The binder covers a largely helical surface of a self-protective colicin-like immunity protein from Saccharopolyspora, together with neighbouring loops and the C-terminal tail. Hydrophobic side chains lie among charged ones across this patch.

Target sequence, possibly a single domain of the protein: MNNVIDSLPPELQGVFIAVLREYDSGLLKSLRTSSEPSQDEREAVEEILSDAFSEHRDADGEPTDRGRLIDDALGKFLLRWPVEG

Starting antibody Fv, heavy and light variable domains: VH: EVQLVESGGGLVQPGGSLRLSCVASGLTIKGLLMSWVRQAPGKGLEWVSAIKGLWDKTYYSDSVKGRFTISRDSSMNTLYLQMDSLRVEDTAVYFCARDVAGPDSNPENDNIFLDYWGQGTLVTVSS VL: QSVVTQPPSVSAAPGQKVTISCSGGSFDLEDATVSWYQQLPGTAPKLLIYDNNKRASGIPDRFSGSKSGTSATLDITGLQTGDEADYYCGTYDNSQKRFVFGGGTKLTVL

Predicted starting complex, target first:
């Protein structure tokens, strides 16, 4: 397991990459080349994936299938790399 | 400095209700896995409940399922445990804790441990 | 419910070593990761060891953990009277999405 993306389950990597590519490709590049995200990078991931999650709800306010994957990916990321301070 | 501070404990009769609060500072609880753990007088630690993710998935031990409800208010950075239909055996000190994962070679597994704990709040259920 | 087993008590004199065991009983520890918690009298638990053998911040190196097969151990060397506490192992049950504690071990320093 060499970089931050590799720490995610394979089924969550795709949505994580897709969201970051859309919102901040520089952050995606940094996470692919490091073994640990900085605190600023962790905050950015949390903000970006939270915003993306909020855009993926159905008419009843429930998350879509994609929304659930985004939430799972963020949750797995924050379990390993919590935001401190 | 990270702090977790529980409150809301007290004396209650069987069948009654209490709501516990856990206020976090120096630590953001939004989206995290957070747990309640209890300890009956003179006994060991027992995991009670956890909440996870932005959609607030909830998990309960069999001993409290159907009677306790975990929730949180991310804007107040506060975790709650609503305890209904209380029983004498629910008498315990209740702690909140943050769950985190360490490295694991299998990304399908979670290597979970509880790195920050509050000081606890006492719930006494007595007739 | 899964049962994780610890001896109920251990004791030794100041300066000596104790070993506290944690085994799975009906719960399989072989592929699980173990953490250890110290609870001083009248206080909240605190994390001592995570990831089987890594010390939490501020924990002196006379506390060490290890895991072999289905058993984990906490070793405490150079015992001090301030080490008198209850010690718990804990592990996460990935299949049930539940955290599990051992029954606890009371350490007495004679």
């Amino acid at each position: 397991m060499n970089n931050v993306i590799d720490s995610l389950p394979p089924e969550l990597q795709g949505v994580f990459i897709a969201v970051l590519r859309e919102y901040d490709s520089g952050l995606l590049k940094s996470l692919r080349t490091s073994s640990e995200p900085s605190q600023d990078e962790r905050e950015a991931v949390e903000e970006i994936l939270s915003d993306a999650f909020s855009e993926h709800r159905d008419a009843d306010g429930e998350p879509t299938d994609r929304g659930r994957l985004i939430d799972d990916a963020l949750g797995k990321f924050l379990l390993r790399w919590p935001v401190e301070g | 400095e990270v702090q977790l501070v529980e409150s809301g404990g007290g004396l209650v009769q069987p069948g009654g209700s209490l709501r516990l609060s856990c206020v976090a500072s120096g630590l953001t609880i939004k989206g995290l896995l957070m747990s309640w753990v209890r300890q009956a007088p003179g006994k060991g630690l027992e995991w009670v409940s956890a909440i996870k993710g932005l959609w607030d998935k909830t998990y309960y031990s069999d001993s409290v399922k159907g009677r306790f409800t975990i929730s949180r208010d991310s804007s107040m950075n506060t975790l709650y445990l609503q305890m209904d239909s209380l029983r004498v055996e629910d008498t315990a000190v209740y702690f909140c804790a943050r769950d985190v994962a360490g490295p694991d070679s299998n990304p399908e597994n979670d290597n979970i441990f509880l790195d920050y704990w509050g000081q606890g709040t006492l719930v006494t259920v007595s007739s | 419910q899964s049962v994780v087993t610890q001896p109920p008590s251990v004791s030794a004199a100041p300066g000596q070593k104790v070993t506290i065991s944690c085994s799975g009983g009906s719960f399989d520890l072989e592929d699980a990761t173990v953490s250890w918690y110290q609870q001083l009298p009248g206080t909240a638990p605190k994390l001592l060891i995570y990831d089987n053998n890594k010390r939490a911040s501020g924990i002196p190196d006379r506390f060490s953990g290890s895991k072999s097969g289905t058993s984990a151990t906490l070793d405490i060397t150079g015992l001090q009277t301030g080490d008198e506490a209850d010690y718990y192992c804990g592990t996460y049950d990935n299949s049930q999405k539940r955290f599990v504690f051992g029954g606890g071990t009371k350490l007495t320093v004679l």

Residues are numbered sequentially along each chain, not by an antibody scheme. All structures and effects on binding are computed estimates, presumably reasonable but never measured. Each mutant is made from the incumbent, the best design so far, and compared with it.

## Mutant 1

The heavy W55->L mutant's predicted grip on the target is far looser than before. In CDR-H2, the tryptophan lies against target F53, E62 and P63, and its backbone hydrogen-bonds to target D71. With leucine, no reliable pose emerges. The starting design may depend on the ring's broad surface, and it remains the incumbent.

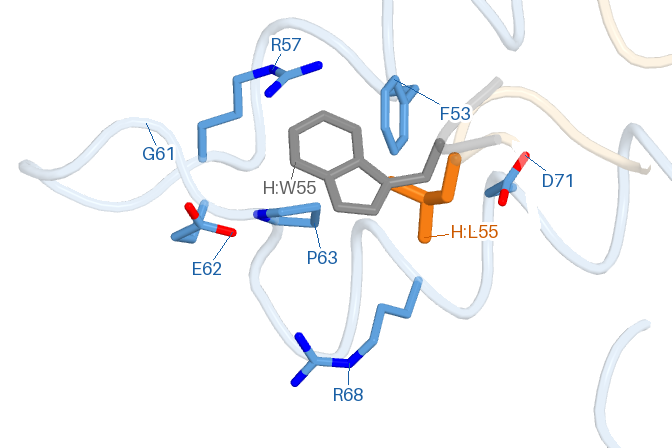
Heavy W55->L near target F53, E62, P63 and D71, with the old side chain gray, the new one orange and target residues blue. Here and below, any dashes link polar atoms that lie close in one sampled model; only those that persist from model to model count as bonds in the text.

## Mutant 2

The binder with heavy W55->R is predicted to be a much weaker hit than the incumbent. Its placement is uncertain too. Arginine is long, but its charged, flexible side chain is plausibly a poor substitute for a ring beside target F53 and P63.

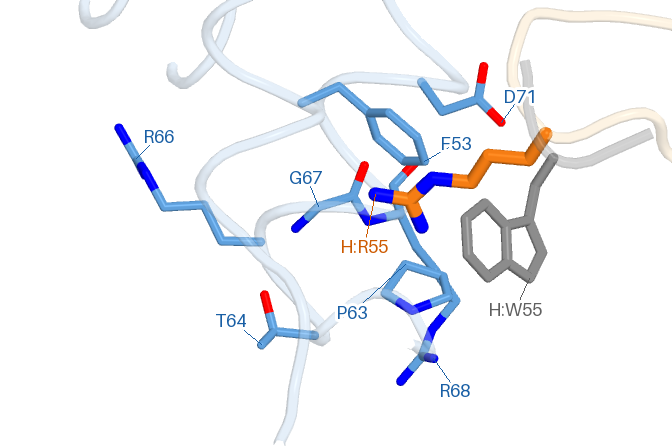
Heavy W55->R, overlaid on the earlier pose, near target F53, P63, R68 and D71.

## Mutant 3

Here heavy A101->G is examined, and predicted binding is greatly diminished. This CDR-H3 alanine both touches target L79 and forms a backbone-to-backbone hydrogen bond with it. The glycine mutant has no dependable pose. Removing the methyl group probably costs packing and loosens the backbone that makes the bond.

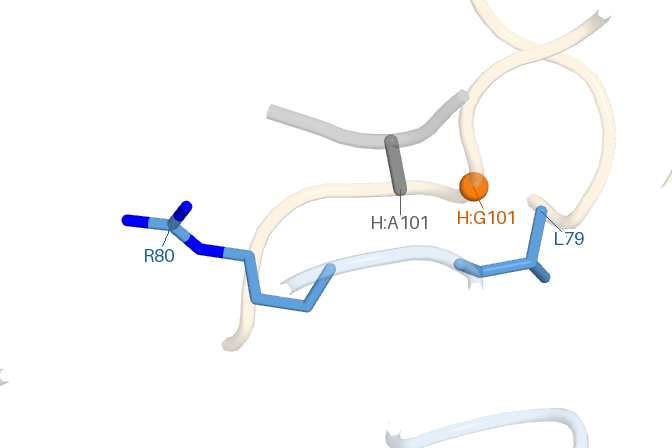
Heavy A101->G, overlaid on the earlier pose, beside target L79 and R80.

## Mutant 4

The heavy G31->A mutant is predicted to be a far better binder than the incumbent. The CDR-H1 glycine only grazes target G75, whereas alanine packs against target L74. Nearby, heavy T28 gains packing and a backbone-to-backbone hydrogen bond with target V83, and heavy K30 gains a hydrogen bond to target S50. Heavy P103 loses its contact with target R80. The methyl group seems to fill a small hydrophobic gap and may steady the loop. This mutant becomes the incumbent.

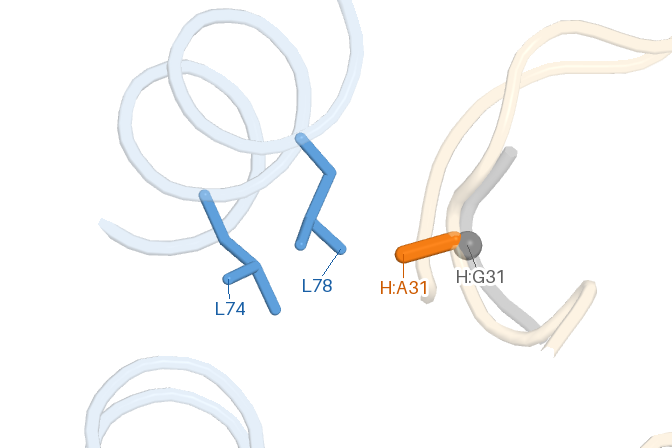
Heavy G31->A beside target L74 and L78.

## Mutant 5

Compared with the incumbent, the binder carrying heavy A101->V shows a large loss of predicted affinity. The alanine's close fit to target L79 gives way to an uncertain pose. Since glycine also fares badly, the site seems to suit a methyl group, with little room for a branched side chain.

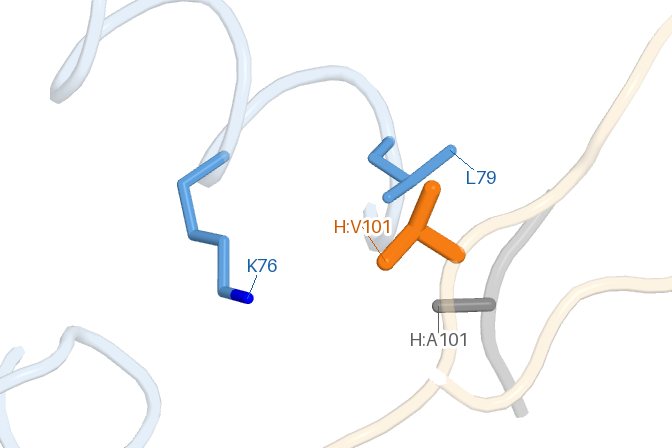
Heavy A101->V, overlaid on the earlier pose, beside target K76 and L79.

## Mutant 6

Relative to the incumbent, heavy L54->V with heavy D110->K makes the predicted interaction much weaker. The CDR-H2 leucine nestles among target S50, F53, D71 and L74, while the CDR-H3 aspartate forms a salt bridge with target K76 and touches L79. The mutant cannot be placed reliably. Valine shortens the reach, and lysine would bring like charges together, but the two effects cannot be separated here.

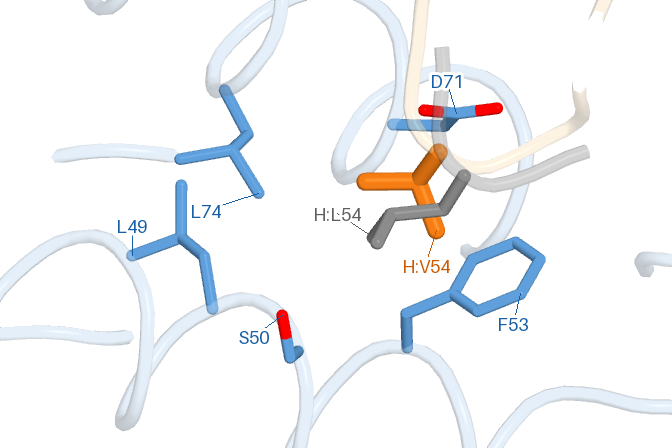
Heavy L54->V, overlaid on the earlier pose, among target S50, F53, D71 and L74.

## Mutant 7

With heavy P107->S, the modelled grip is far looser than before. Serine keeps this CDR-H3 position against target P9, but the backbone hydrogen bond to target K76 disappears. Proline's rigidity may hold the loop in place for that bond. Heavy E108 also moves away from the like charge of target E11, which evidently does not compensate.

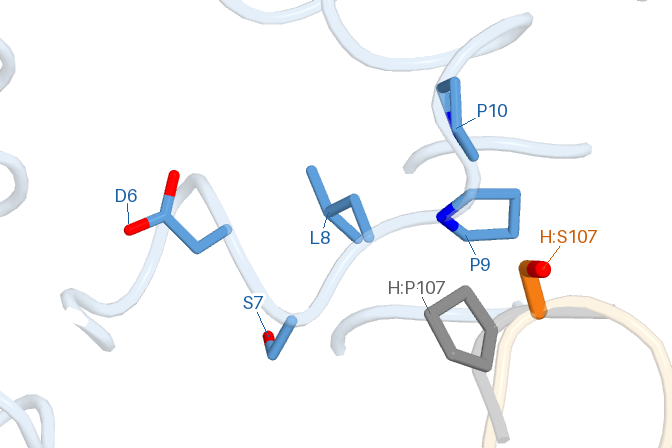
Heavy P107->S near target S7, L8, P9 and P10.

## Mutant 8

The binder with heavy G102->A is expected to be a much weaker hit than the incumbent. The CDR-H3 glycine barely reaches target R80, and the alanine mutant yields no trustworthy pose. So marginal a contact does not explain the loss, though a change in loop shape might.

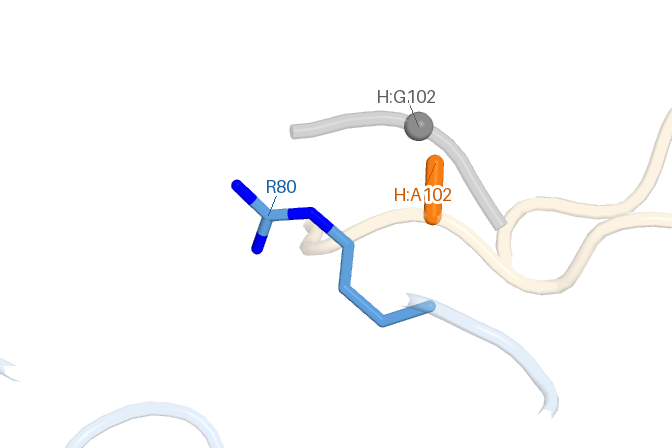
Heavy G102->A, overlaid on the earlier pose, beside target R80.

## Mutant 9

The mutation heavy D99->H enhances predicted binding. At this CDR-H3 position, both residues merely brush target L79. Elsewhere, heavy L32 loses contact with target P82, and heavy K57 loses its salt bridge with target D72. The contacts do not account for the gain, although shedding a negative charge could help against an acidic target. The histidine joins heavy A31 in the new incumbent.

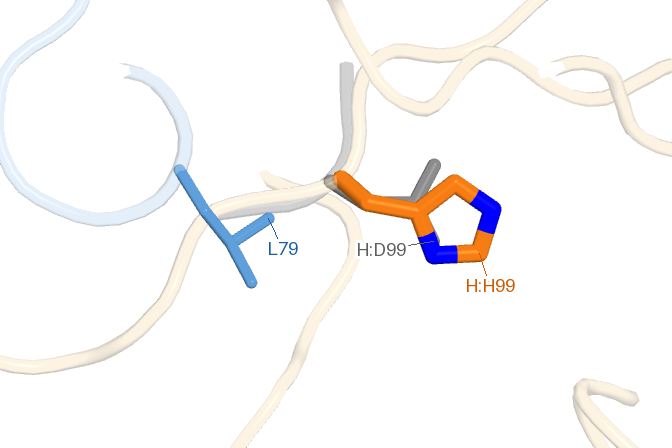
Heavy D99->H near target L79.

## Mutant 10

The heavy I112->D mutant is modelled as a far worse binder than the incumbent. The CDR-H3 isoleucine rests on target L79, and with aspartate no credible pose is found. A carboxylate against a leucine would likely give up water without gaining a polar partner.

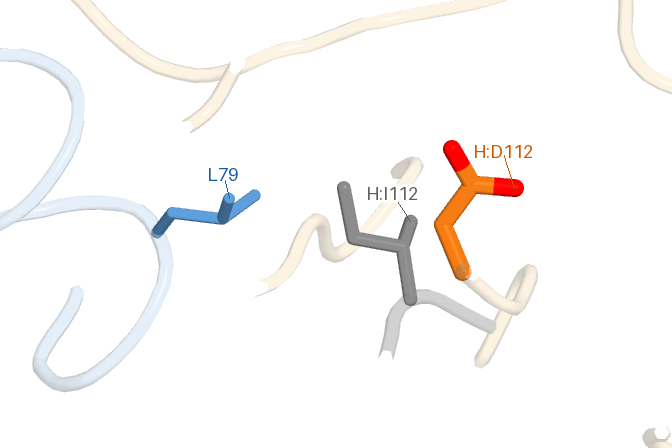
Heavy I112->D, overlaid on the earlier pose, beside target L79.

## Mutant 11

Compared with the present incumbent, the binder carrying heavy P107->S shows essentially no change in predicted affinity. Proline now touches target S7, L8 and P9, and serine retains only P9. Unlike in mutant 7, there is no hydrogen bond from this position to target K76 to lose, which may explain the tolerance now that heavy H99 is present. The proline stays.

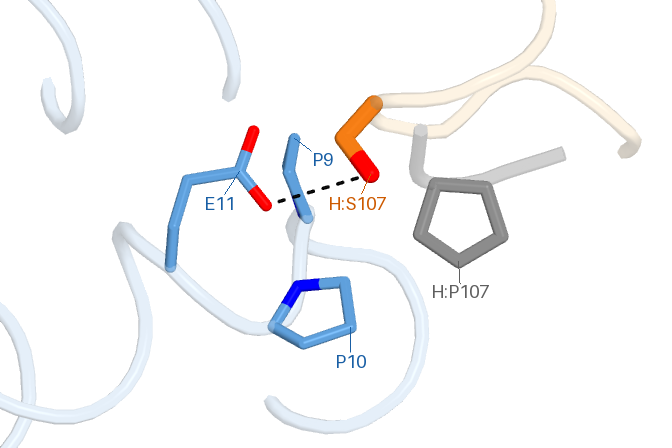
Heavy P107->S, with the old binder overlaid on the new pose, near target P9, P10 and E11.

## Mutant 12

Relative to the incumbent, heavy L54->K makes the modelled interaction much weaker. Lysine keeps the contacts with target S50 and F53 and the backbone hydrogen bond to D71, but no longer packs against D71 or L74. It forms no salt bridge in return, so its charge probably sits poorly in this partly hydrophobic site.

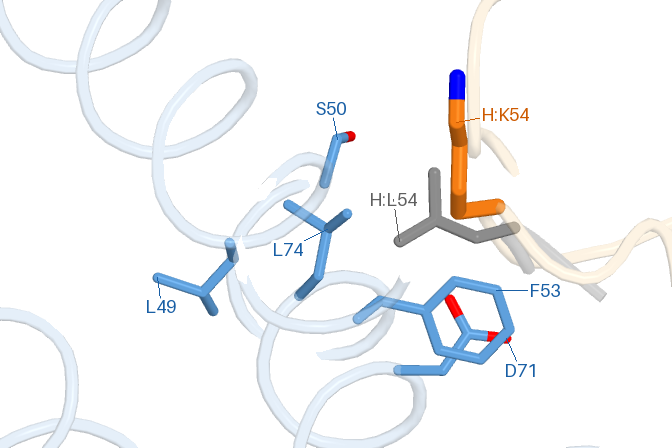
Heavy L54->K among target L49, S50, F53, D71 and L74.

## Mutant 13

The heavy W55->L mutant's predicted grip is now about as tight as the incumbent's. Leucine keeps target F53 and P63, trades E62 for packing against D71, and preserves the backbone hydrogen bond. The contrast with mutant 1 suggests that heavy A31 and H99, singly or together, make the large ring dispensable. The incumbent is unchanged.

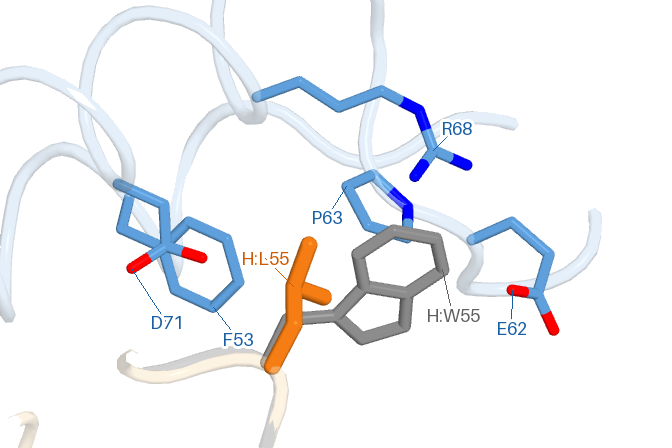
Heavy W55->L near target F53, E62, P63 and D71.

## Mutant 14

The binder with heavy W55->L and heavy Y116->R is predicted to be a stronger hit than the incumbent. The leucine sits as in mutant 13. At the end of CDR-H3, the tyrosine only skims target E84, and arginine makes no persistent contact. Because the leucine alone is neutral, the gain points to the arginine or to the pairing. Longer-range attraction to the acidic tail is possible, but no direct contact explains it. Both mutations enter the incumbent.

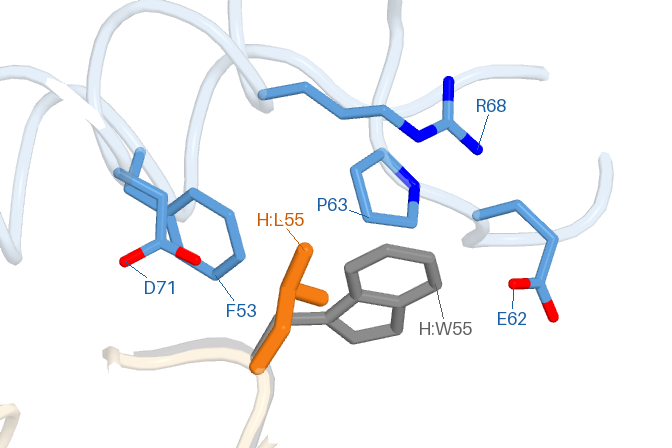
The heavy W55->L mutation of this pair, near target F53, E62, P63 and D71.

## Mutant 15

Here heavy D110->Y is examined, and it sharply reduces predicted binding. The aspartate pairs with target K76, and the tyrosine mutant has no well-defined pose. A bulky, neutral ring cannot make that salt bridge. Together with mutant 6, this suggests that the negative charge matters.

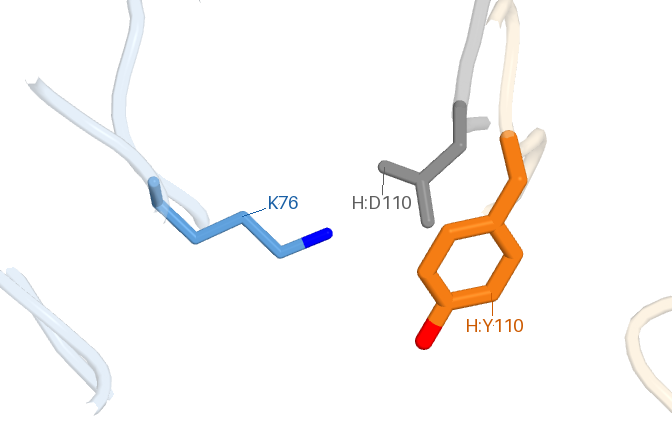
Heavy D110->Y, overlaid on the earlier pose, beside target K76.

## Mutant 16

The mutant combining heavy L54->V and heavy G102->D is expected to bind about as well as the incumbent. Valine packs only against target F53 and keeps its backbone bond to D71, while heavy L55 loses its own bond to that residue. The aspartate scarcely touches target R80, but heavy S105 gains hydrogen bonds to R80, and heavy P103 meets target W81.

Gains in CDR-H3 may offset losses in CDR-H2, though neither mutation is isolated. Glycine is evidently not essential at heavy position 102 in this setting, and the tolerated valine casts suspicion on the lysine in mutant 6. Neither mutation is kept.

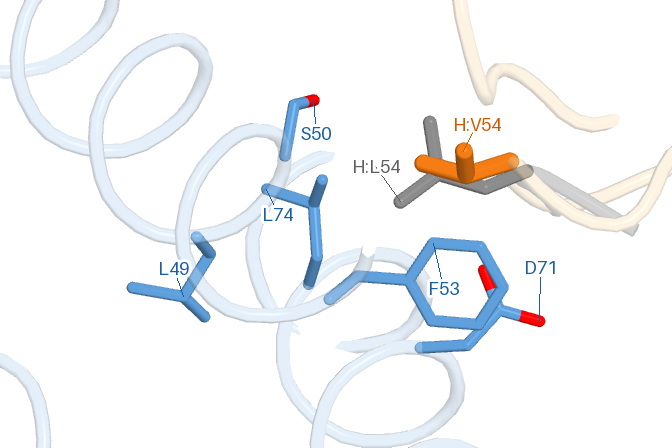
Heavy L54->V among target L49, S50, F53, D71 and L74.

## Mutant 17

Compared with the incumbent, the binder carrying heavy L55->V shows little change in computed affinity. Valine gives up packing against target P63 and D71 but keeps F53 and the backbone hydrogen bond to D71. Those remaining contacts appear sufficient in this background. The leucine stays.

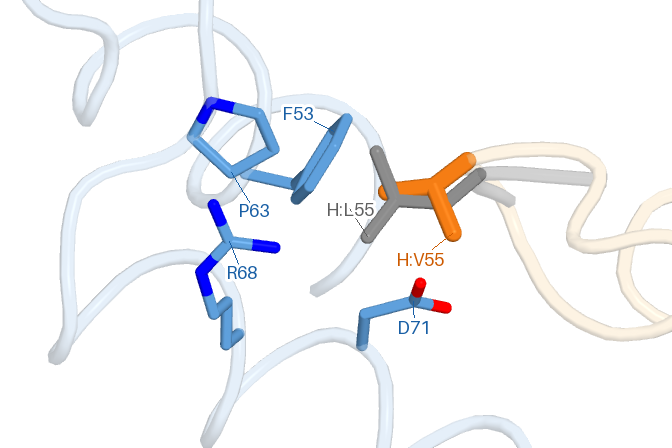
Heavy L55->V near target F53, P63, R68 and D71.

## Mutant 18

Relative to the incumbent, heavy R98->L makes the predicted interaction neither stronger nor weaker. At the base of CDR-H3, the arginine lies against target P82 and forms a salt bridge with E84, whereas leucine makes no lasting contact. Heavy R116 takes over the bridge, and heavy K30 gains a hydrogen bond to target S50, which plausibly offsets the loss. The mutation is not kept.

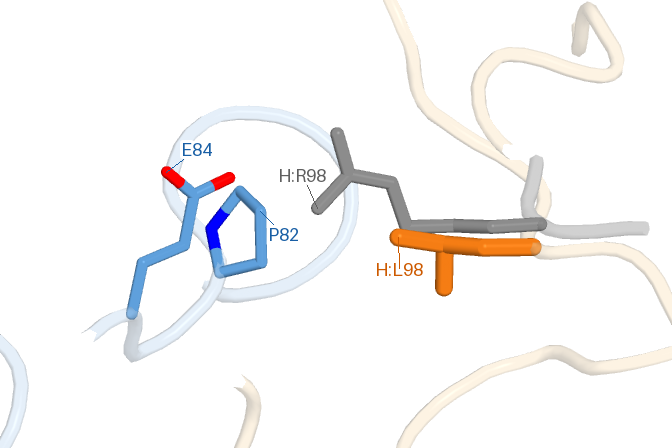
Heavy R98->L near target P82 and E84.

## The final design and what the target favors

The best design overall is mutant 14, which carries heavy G31->A, W55->L, D99->H and Y116->R. It is predicted to bind far better than the starting design, and its interface is modelled with confidence.

Final sequence: VH: EVQLVESGGGLVQPGGSLRLSCVASGLTIKALLMSWVRQAPGKGLEWVSAIKGLLDKTYYSDSVKGRFTISRDSSMNTLYLQMDSLRVEDTAVYFCARHVAGPDSNPENDNIFLDRWGQGTLVTVSS VL: QSVVTQPPSVSAAPGQKVTISCSGGSFDLEDATVSWYQQLPGTAPKLLIYDNNKRASGIPDRFSGSKSGTSATLDITGLQTGDEADYYCGTYDNSQKRFVFGGGTKLTVL

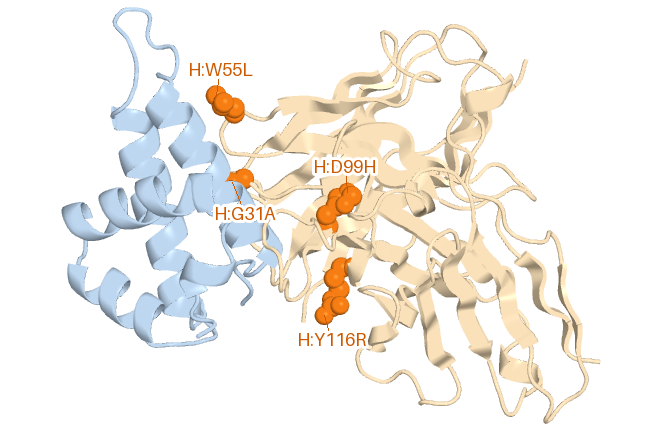
The final complex, with the target pale blue, the binder pale orange and side chains that differ from the start shown as orange spheres.

The heavy chain carries the interface, and the light chain makes no notable contact. The predictions favor close hydrophobic packing on target L74, L78 and L79, supplied by heavy A31, L32, L33, A101 and I112. Alanine is preferred to glycine at heavy position 31, and to both glycine and valine at heavy position 101, whose backbone also bonds to target L79.

Around target F53, the predictions favor nonpolar side chains at heavy positions 54 and 55, with backbone hydrogen bonds to target D71. Once the rest of the interface has improved, tryptophan, leucine and valine all serve at heavy position 55.

Complementary charges surround this core. Heavy D110 pairs with target K76, heavy K30 with target E46, and an arginine at heavy position 98, or in its absence 116, with target E84. CDR-H1 also holds the tail through backbone bonds from heavy T28 and G26 to target V83 and G85.

The predictions disfavor lysine at heavy position 54, arginine at 55, aspartate at 112 and loss of the aspartate at 110. Changes at heavy positions 55, 102 and 107 call for care, since the cost seen in an early design need not hold in a later one.